Mutations in a minibinder against a bacterial carrier domain

The target is a bacterial carrier domain-containing protein.

Target sequence: MELTKKLALLEETLDTDEGALNPETVLDDMESWDSLAMLSLIAMLDEEFGKTISGKELKSLKTVADILGYME

Starting minibinder: SAEATIRRYKKLVKRLKRILSQFFPGLEDEEEDEEEEEEALASIEKTNASPERIELIRLYYRYRRKVRKLEKELAAAKAASQ

Backbone model:
Amino acid sequence: MELTKKLALLEETLDTDEGALNPETVLDDMESWDSLAMLSLIAMLDEEFGKTISGKELKSLKTVADILGYME
Amino acid sequence: SAEATIRRYKKLVKRLKRILSQFFPGLEDEEEDEEEEEEALASIEKTNASPERIELIRLYYRYRRKVRKLEKELAAAKAASQ
């Protein structure tokens, strides 16, 4: 999946504006990075990529690039 | 706003439903009441479904219930503001 498609999917999942995310975006700087966003991410990774992410893995995410690594 | 929060939860519930429909093709999308949801969950827990699938079903019913609760709270708040 192309980077542009991954970003668009992530923007929809986290309910952010189109074009708001890039790989350098720091998750903790986002006001929208809350428990609901984290659950939505878990569900999206399962649905789209068949990935199961642990609580430890989830807490280790720092940037959008870290999430993109699971989107393969 | 409360309405925006409800919309975000509804998006999560919709995605969980899509995932679960892949594993449980007969999954009903009926919203009767909490008692019927508990019975459906109990029936699914008795199957040999994988722990991951059972956890997703628990999340689905949890957040469906949360949406209903939040909608009831919003309606009550509007009624009380008269």

Every structure here is computed, and each gain, loss or tie is an estimate rather than a measurement.

Round 1. The starting design is the first reference, the running best against which a mutation is judged. Its R15, on helix 1, forms salt bridges with target E12, E47 and E48 and lies against A43 and M44. What does R15I do? Prediction: The variant ranks lower, and its position on the target becomes uncertain. Isoleucine is short and uncharged, so it probably leaves this acidic patch without a partner.

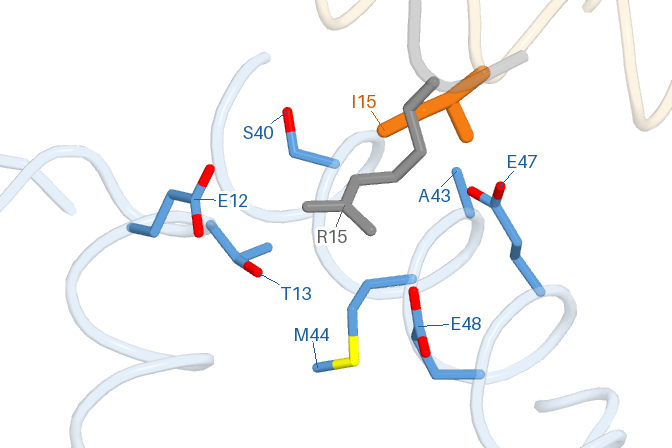
R15I near target E12, A43, M44, E47 and E48, with the old side chain in gray, the new one in orange and target residues in blue. In every panel, a dashed line is a polar contact in that particular model; the text goes by what most predictions agree on, which may be fewer bonds.

Round 2. A turn further along helix 1, binder R18 rests against target E47 and pairs with its charge. How does R18P fare? Prediction: It is computed to be unfavorable, with no reliable placement of the binder. Proline removes the charge and lacks the backbone NH needed for helical hydrogen bonding; either could be responsible.

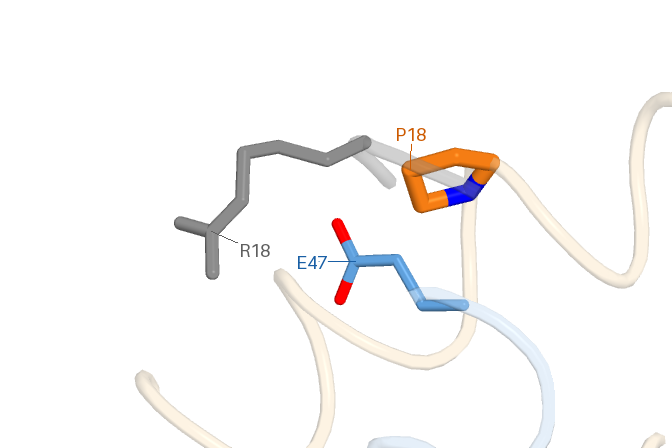
R18P beside target E47.

Round 3. Binder R8, also on helix 1, makes a salt bridge with target D34 and leans on L36. What follows from R8V? Prediction: The design is predicted to bind worse, and no clear docking emerges. Arginine offers both a hydrocarbon stem for the leucine and a charged tip for the aspartate, while valine could plausibly supply only some of the packing.

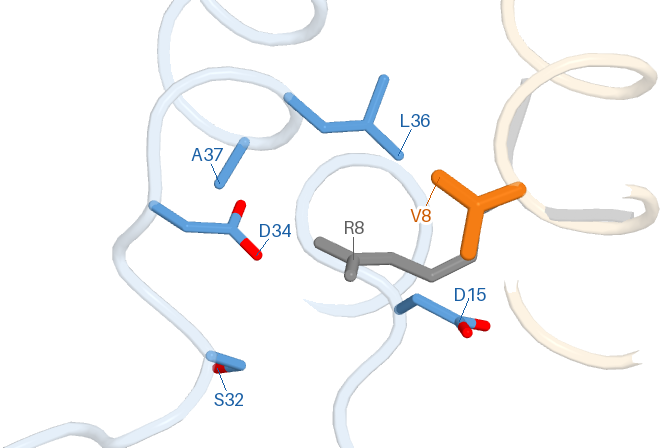
R8V laid onto the earlier design's pose, near target S32, D34 and L36.

Round 4. Binder R15 reaches past target A43 and M44 to the surrounding glutamates. What happens with R15M, which offers a long, flexible, neutral side chain? Prediction: This is a poorer predicted binder, again without a dependable pose. Together with the isoleucine result, it suggests that hydrophobic packing alone cannot replace arginine here.

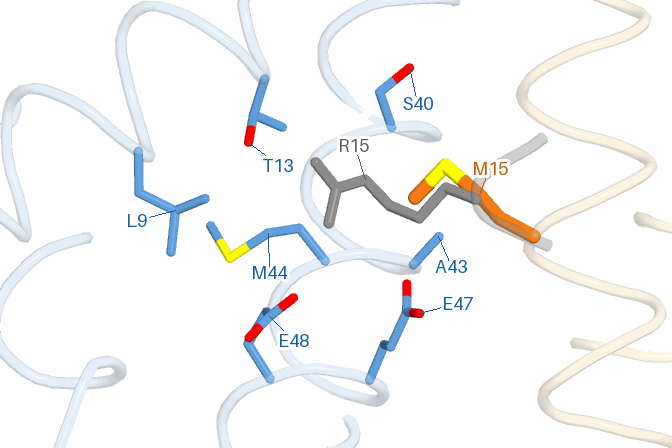
R15M among target A43, M44, E47 and E48.

Round 5. Binder A4, near the start of helix 1, has no lasting contact with the target. What is the effect of A4R? Prediction: The mutation is computed to be favorable and is carried forward in a new reference. R4 forms a salt bridge with target D15 and a hydrogen bond to its backbone, so the likely benefit is a longer reach onto an acidic loop. Elsewhere, binder K11 pairs with target E12, binder R15 settles against E47, and binder L59 meets L39.

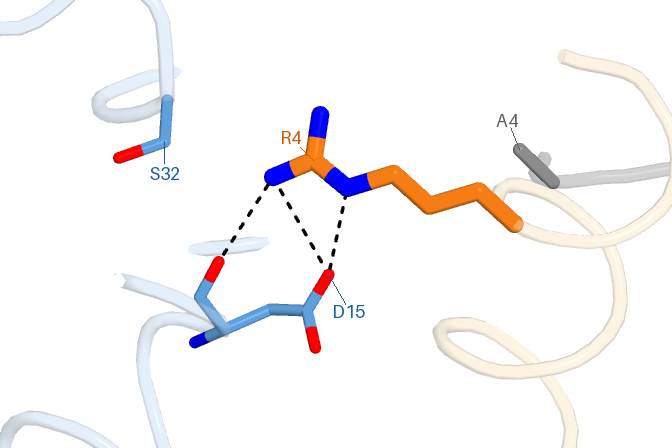
A4R near target D15 and S32.

Round 6. In this reference, binder I19 on helix 1 sits against target A43, D46 and E47. How does its isomer compare, in I19L? Prediction: The variant ranks about the same, and the reference keeps I19. Leucine retains D46 and E47 but loses A43. Binder R15 stops packing against E47, while binder E52 picks up target T52, so losses and gains may roughly cancel.

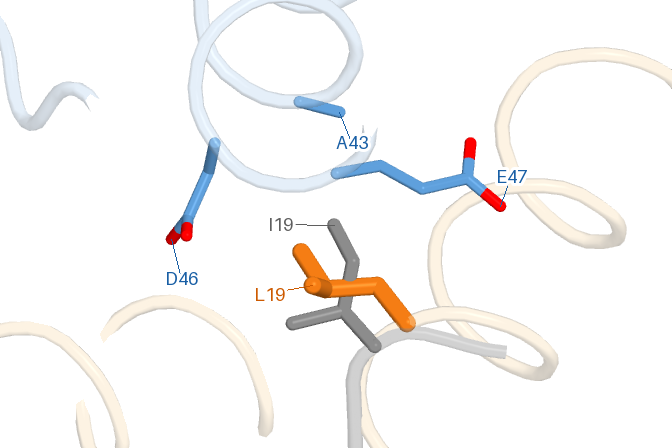
I19L beside target A43, D46 and E47.

Round 7. Binder K10 lies on helix 1 without steadily touching the target. Does the charge reversal K10E matter? Prediction: The variant is predicted to bind worse. E10 also stays clear of the target, though binder R15 loses its packing on E47. Added negative charge may be unwelcome near an acidic partner, but no direct contact accounts for the result.

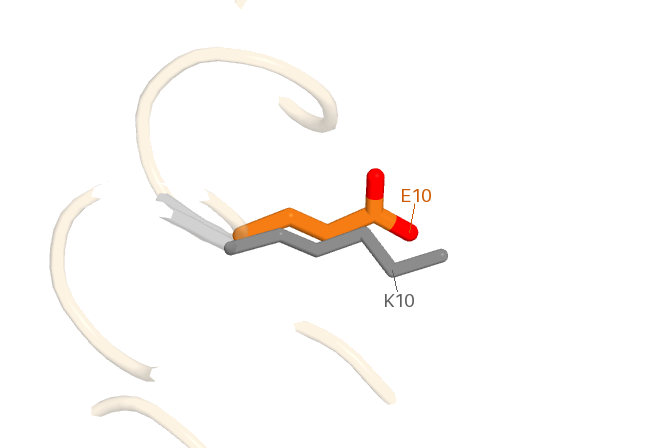
K10E, with no target residue close enough to be drawn.

Round 8. Binder R15 now lies along target A43, M44 and E47, with salt bridges to E47 and E48. What comes of R15K, which keeps the positive charge? Prediction: It ranks far lower, and the binder cannot be placed with confidence. Since isoleucine, methionine and lysine all fall short, the site seems to need arginine's reach and its broad guanidinium group, which can hydrogen-bond to neighboring carboxylates at once.

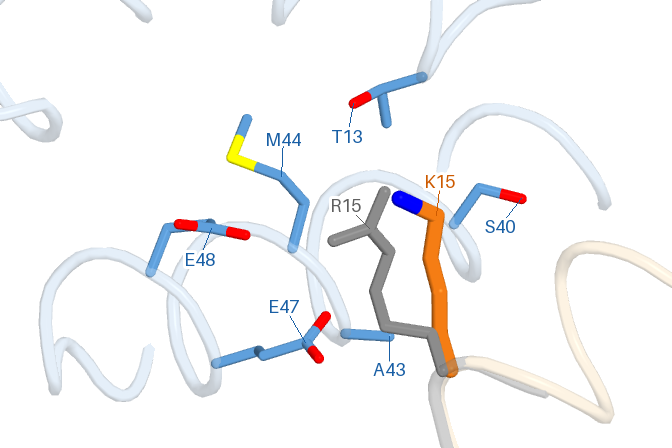
R15K facing target A43, M44, E47 and E48.

Round 9. Binder F24, in the loop after helix 1, makes no persistent target contact. What does adding a hydroxyl through F24Y do? Prediction: The result is a better predicted binder and becomes the reference, now carrying A4R/F24Y. Y24 does not engage the target either, and binder L59 loses touch with target L39. The contacts do not explain the gain; an effect on the binder's own loop is possible.

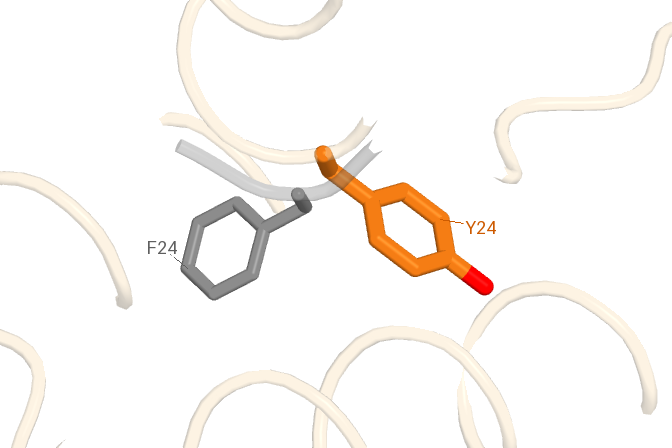
F24Y, with no target residue within drawing range.

Round 10. Next door, binder F23 ends helix 1 and likewise has no regular partner on the target. How does F23R turn out? Prediction: It is computed to be strongly unfavorable. Yet R23 forms a salt bridge with target D46, as does binder R53, while binder E52 and L59 meet target T52 and L39, respectively. Phenylalanine may support the binder's own packing, at a value these new contacts cannot repay.

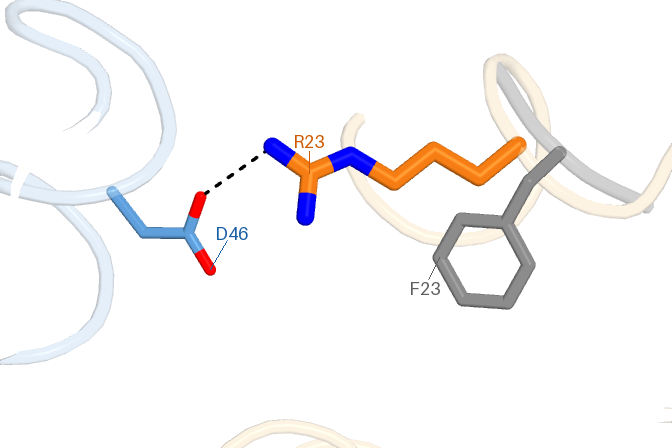
F23R beside target D46.

Round 11. Binder V13 is on helix 1, with no sustained target contact. What does the slightly larger side chain of V13I bring? Prediction: The design ranks lower. I13 stays off the target, although on helix 3 binder L59 gains contact with target L39 and binder Y63 with L36. Those additions do not explain a decline; perhaps the extra bulk disturbs packing between the binder's helices.

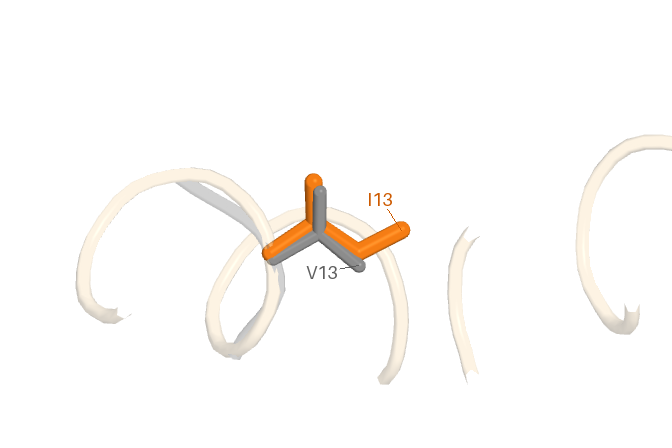
V13I, with no target residue near enough to show.

Round 12. Binder I19 still touches target A43, D46 and E47. What does I19L do now that the reference includes Y24? Prediction: This time it is predicted to bind far worse. As before, leucine gives up A43 and binder R15 loses its packing on E47. Binder L12 gains target S40, but the T52 contact of round 6 does not appear. Such similar contacts hardly explain the different outcomes, so a substitution tolerated in one background may not be tolerated in another.

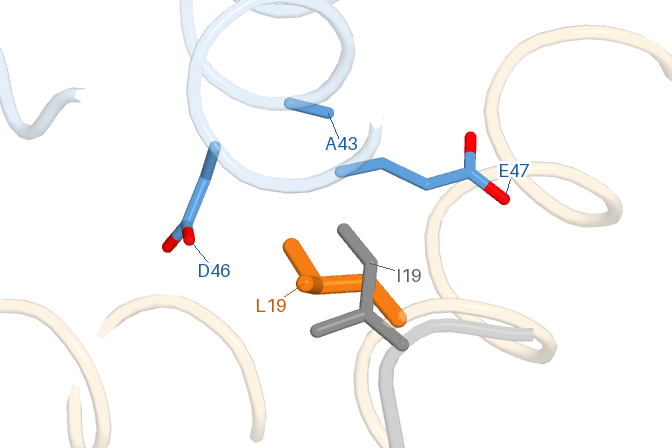
I19L in the Y24 background, near target A43, D46 and E47.

Round 13. On helix 3, binder L59 has no consistent target contact in the current reference. Where does L59V land? Prediction: It ranks about level, and L59 stays. V59 touches target L39, while binder L12, L16 and E52 gain contact with target S40, A43 and T52, respectively. These peripheral contacts apparently bring little net benefit.

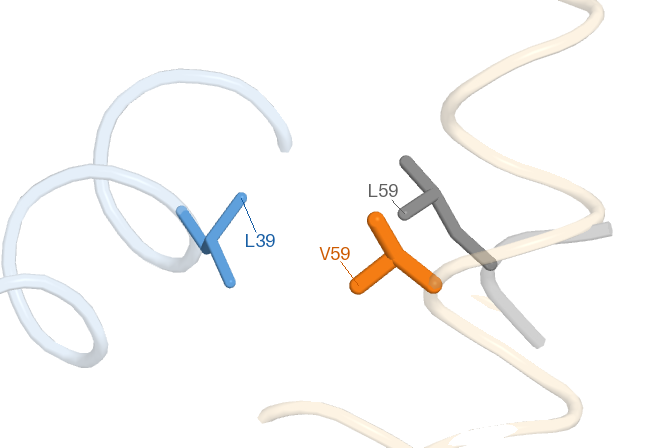
L59V next to target L39.

Round 14. Binder L12, in the middle of helix 1, nestles against target L36 and L39. What is the result of L12M, another nonpolar residue of similar size? Prediction: It is a far poorer predicted binder, with no well-defined arrangement on the target. This hydrophobic patch probably favors leucine's branched shape over the more flexible, unbranched methionine.

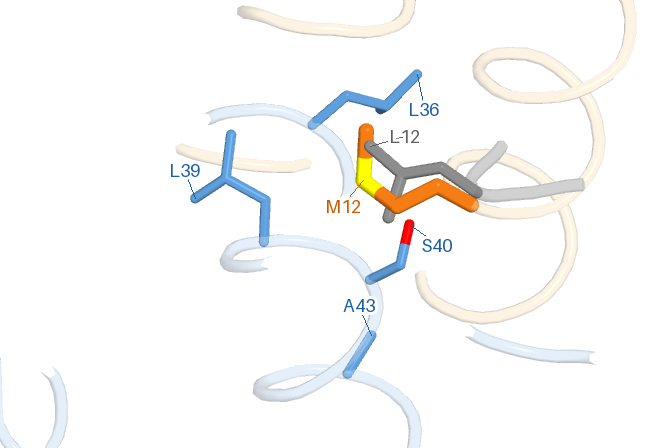
L12M near target L36, L39, S40 and A43.

Round 15. Binder L16, also on helix 1, only grazes target A43. What happens when L16G removes its side chain? Prediction: The mutation is computed to be highly unfavorable, and the docking becomes uncertain. So slight a contact is unlikely to explain this. Glycine tends to destabilize helices and may leave a cavity, undermining the helix that presents most of the binding residues.

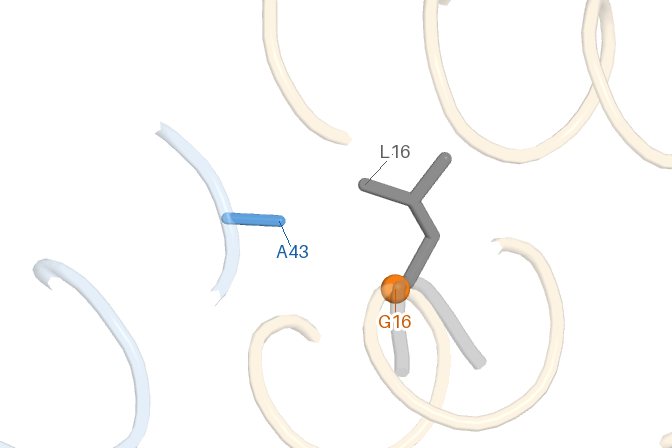
L16G laid onto the earlier design's pose, near target A43.

Round 16. Binder K11 on helix 1 forms salt bridges with target E12 and D15 and a hydrogen bond to the E12 backbone. How does K11Y compare? Prediction: The variant is predicted to bind better, and the reference becomes A4R/K11Y/F24Y. Y11 lies against target E12, T13 and S40 and hydrogen-bonds to T13, while binder R15 shifts its packing from E47 to E48. A broad ring with a polar tip plausibly suits this surface better than a mobile lysine, especially with binder R4 still serving D15.

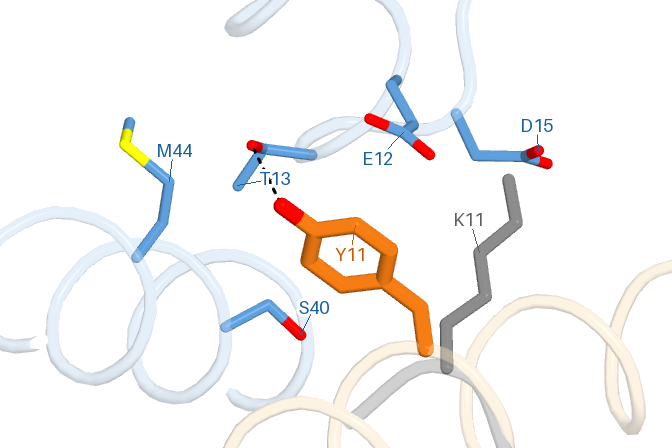
K11Y among target E12, T13, D15 and S40.

Round 17. Binder F23 still has no stable contact with the target. What does F23R do with Y11 in place? Prediction: It ranks far below the reference, which stands. R23 now merely brushes target D46. The drop occurs with or without the salt bridge seen in round 10, which points toward the loss of phenylalanine as the cause.

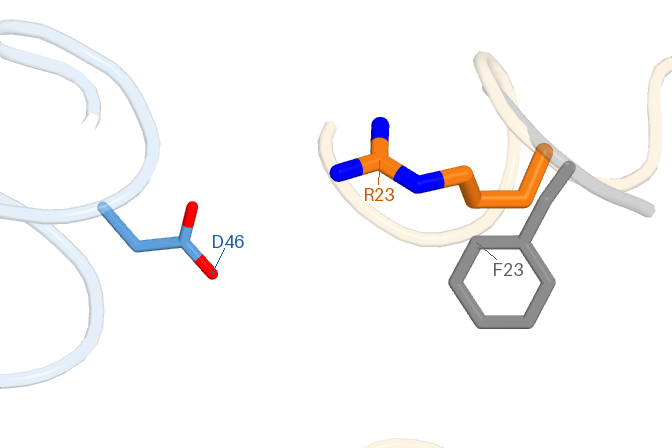
F23R in the Y11 background, near target D46.

The best design overall carries A4R/K11Y/F24Y. It ranks far higher than the start, and its interface is predicted with confidence.

Final minibinder: SAERTIRRYKYLVKRLKRILSQFYPGLEDEEEDEEEEEEALASIEKTNASPERIELIRLYYRYRRKVRKLEKELAAAKAASQ

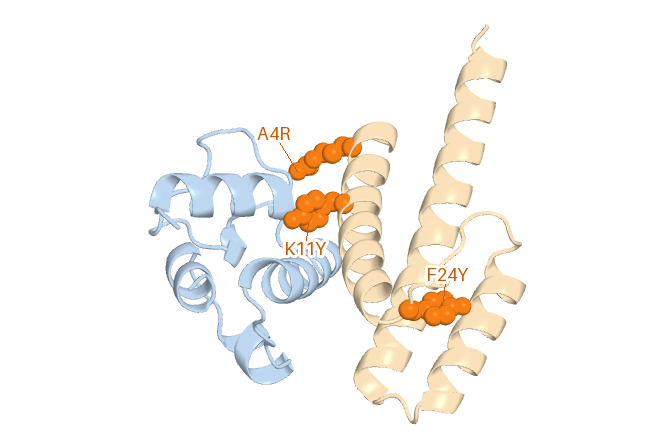
The final complex, with the target in pale blue, the binder in pale orange and the side chains that differ from the start as orange spheres.

What does this target want from a binder? The predictions favor a helix with a hydrophobic center flanked by arginines. At the center, binder L12 covers target L36 and L39, helped by binder Y9 on L36 and Y63 on L39. At one end, binder R4, R7 and R8 engage target D15, with R8 also reaching S32, D34 and L36. At the other, binder R15 pairs with target E47 and E48, binder R18 with E47, and binder I19 rests on A43, D46 and E47. Tyrosine is favored at binder position 11, against target E12, T13 and S40, and for less clear reasons at position 24.

The predictions disfavor replacing binder R8 with valine or R15 with nonpolar residues or even lysine, putting proline or glycine in the binding helix, and making position 10 acidic. They also advise caution with conservative swaps at binder L12, V13 and I19, and favor keeping F23 over trading it for a possible salt bridge.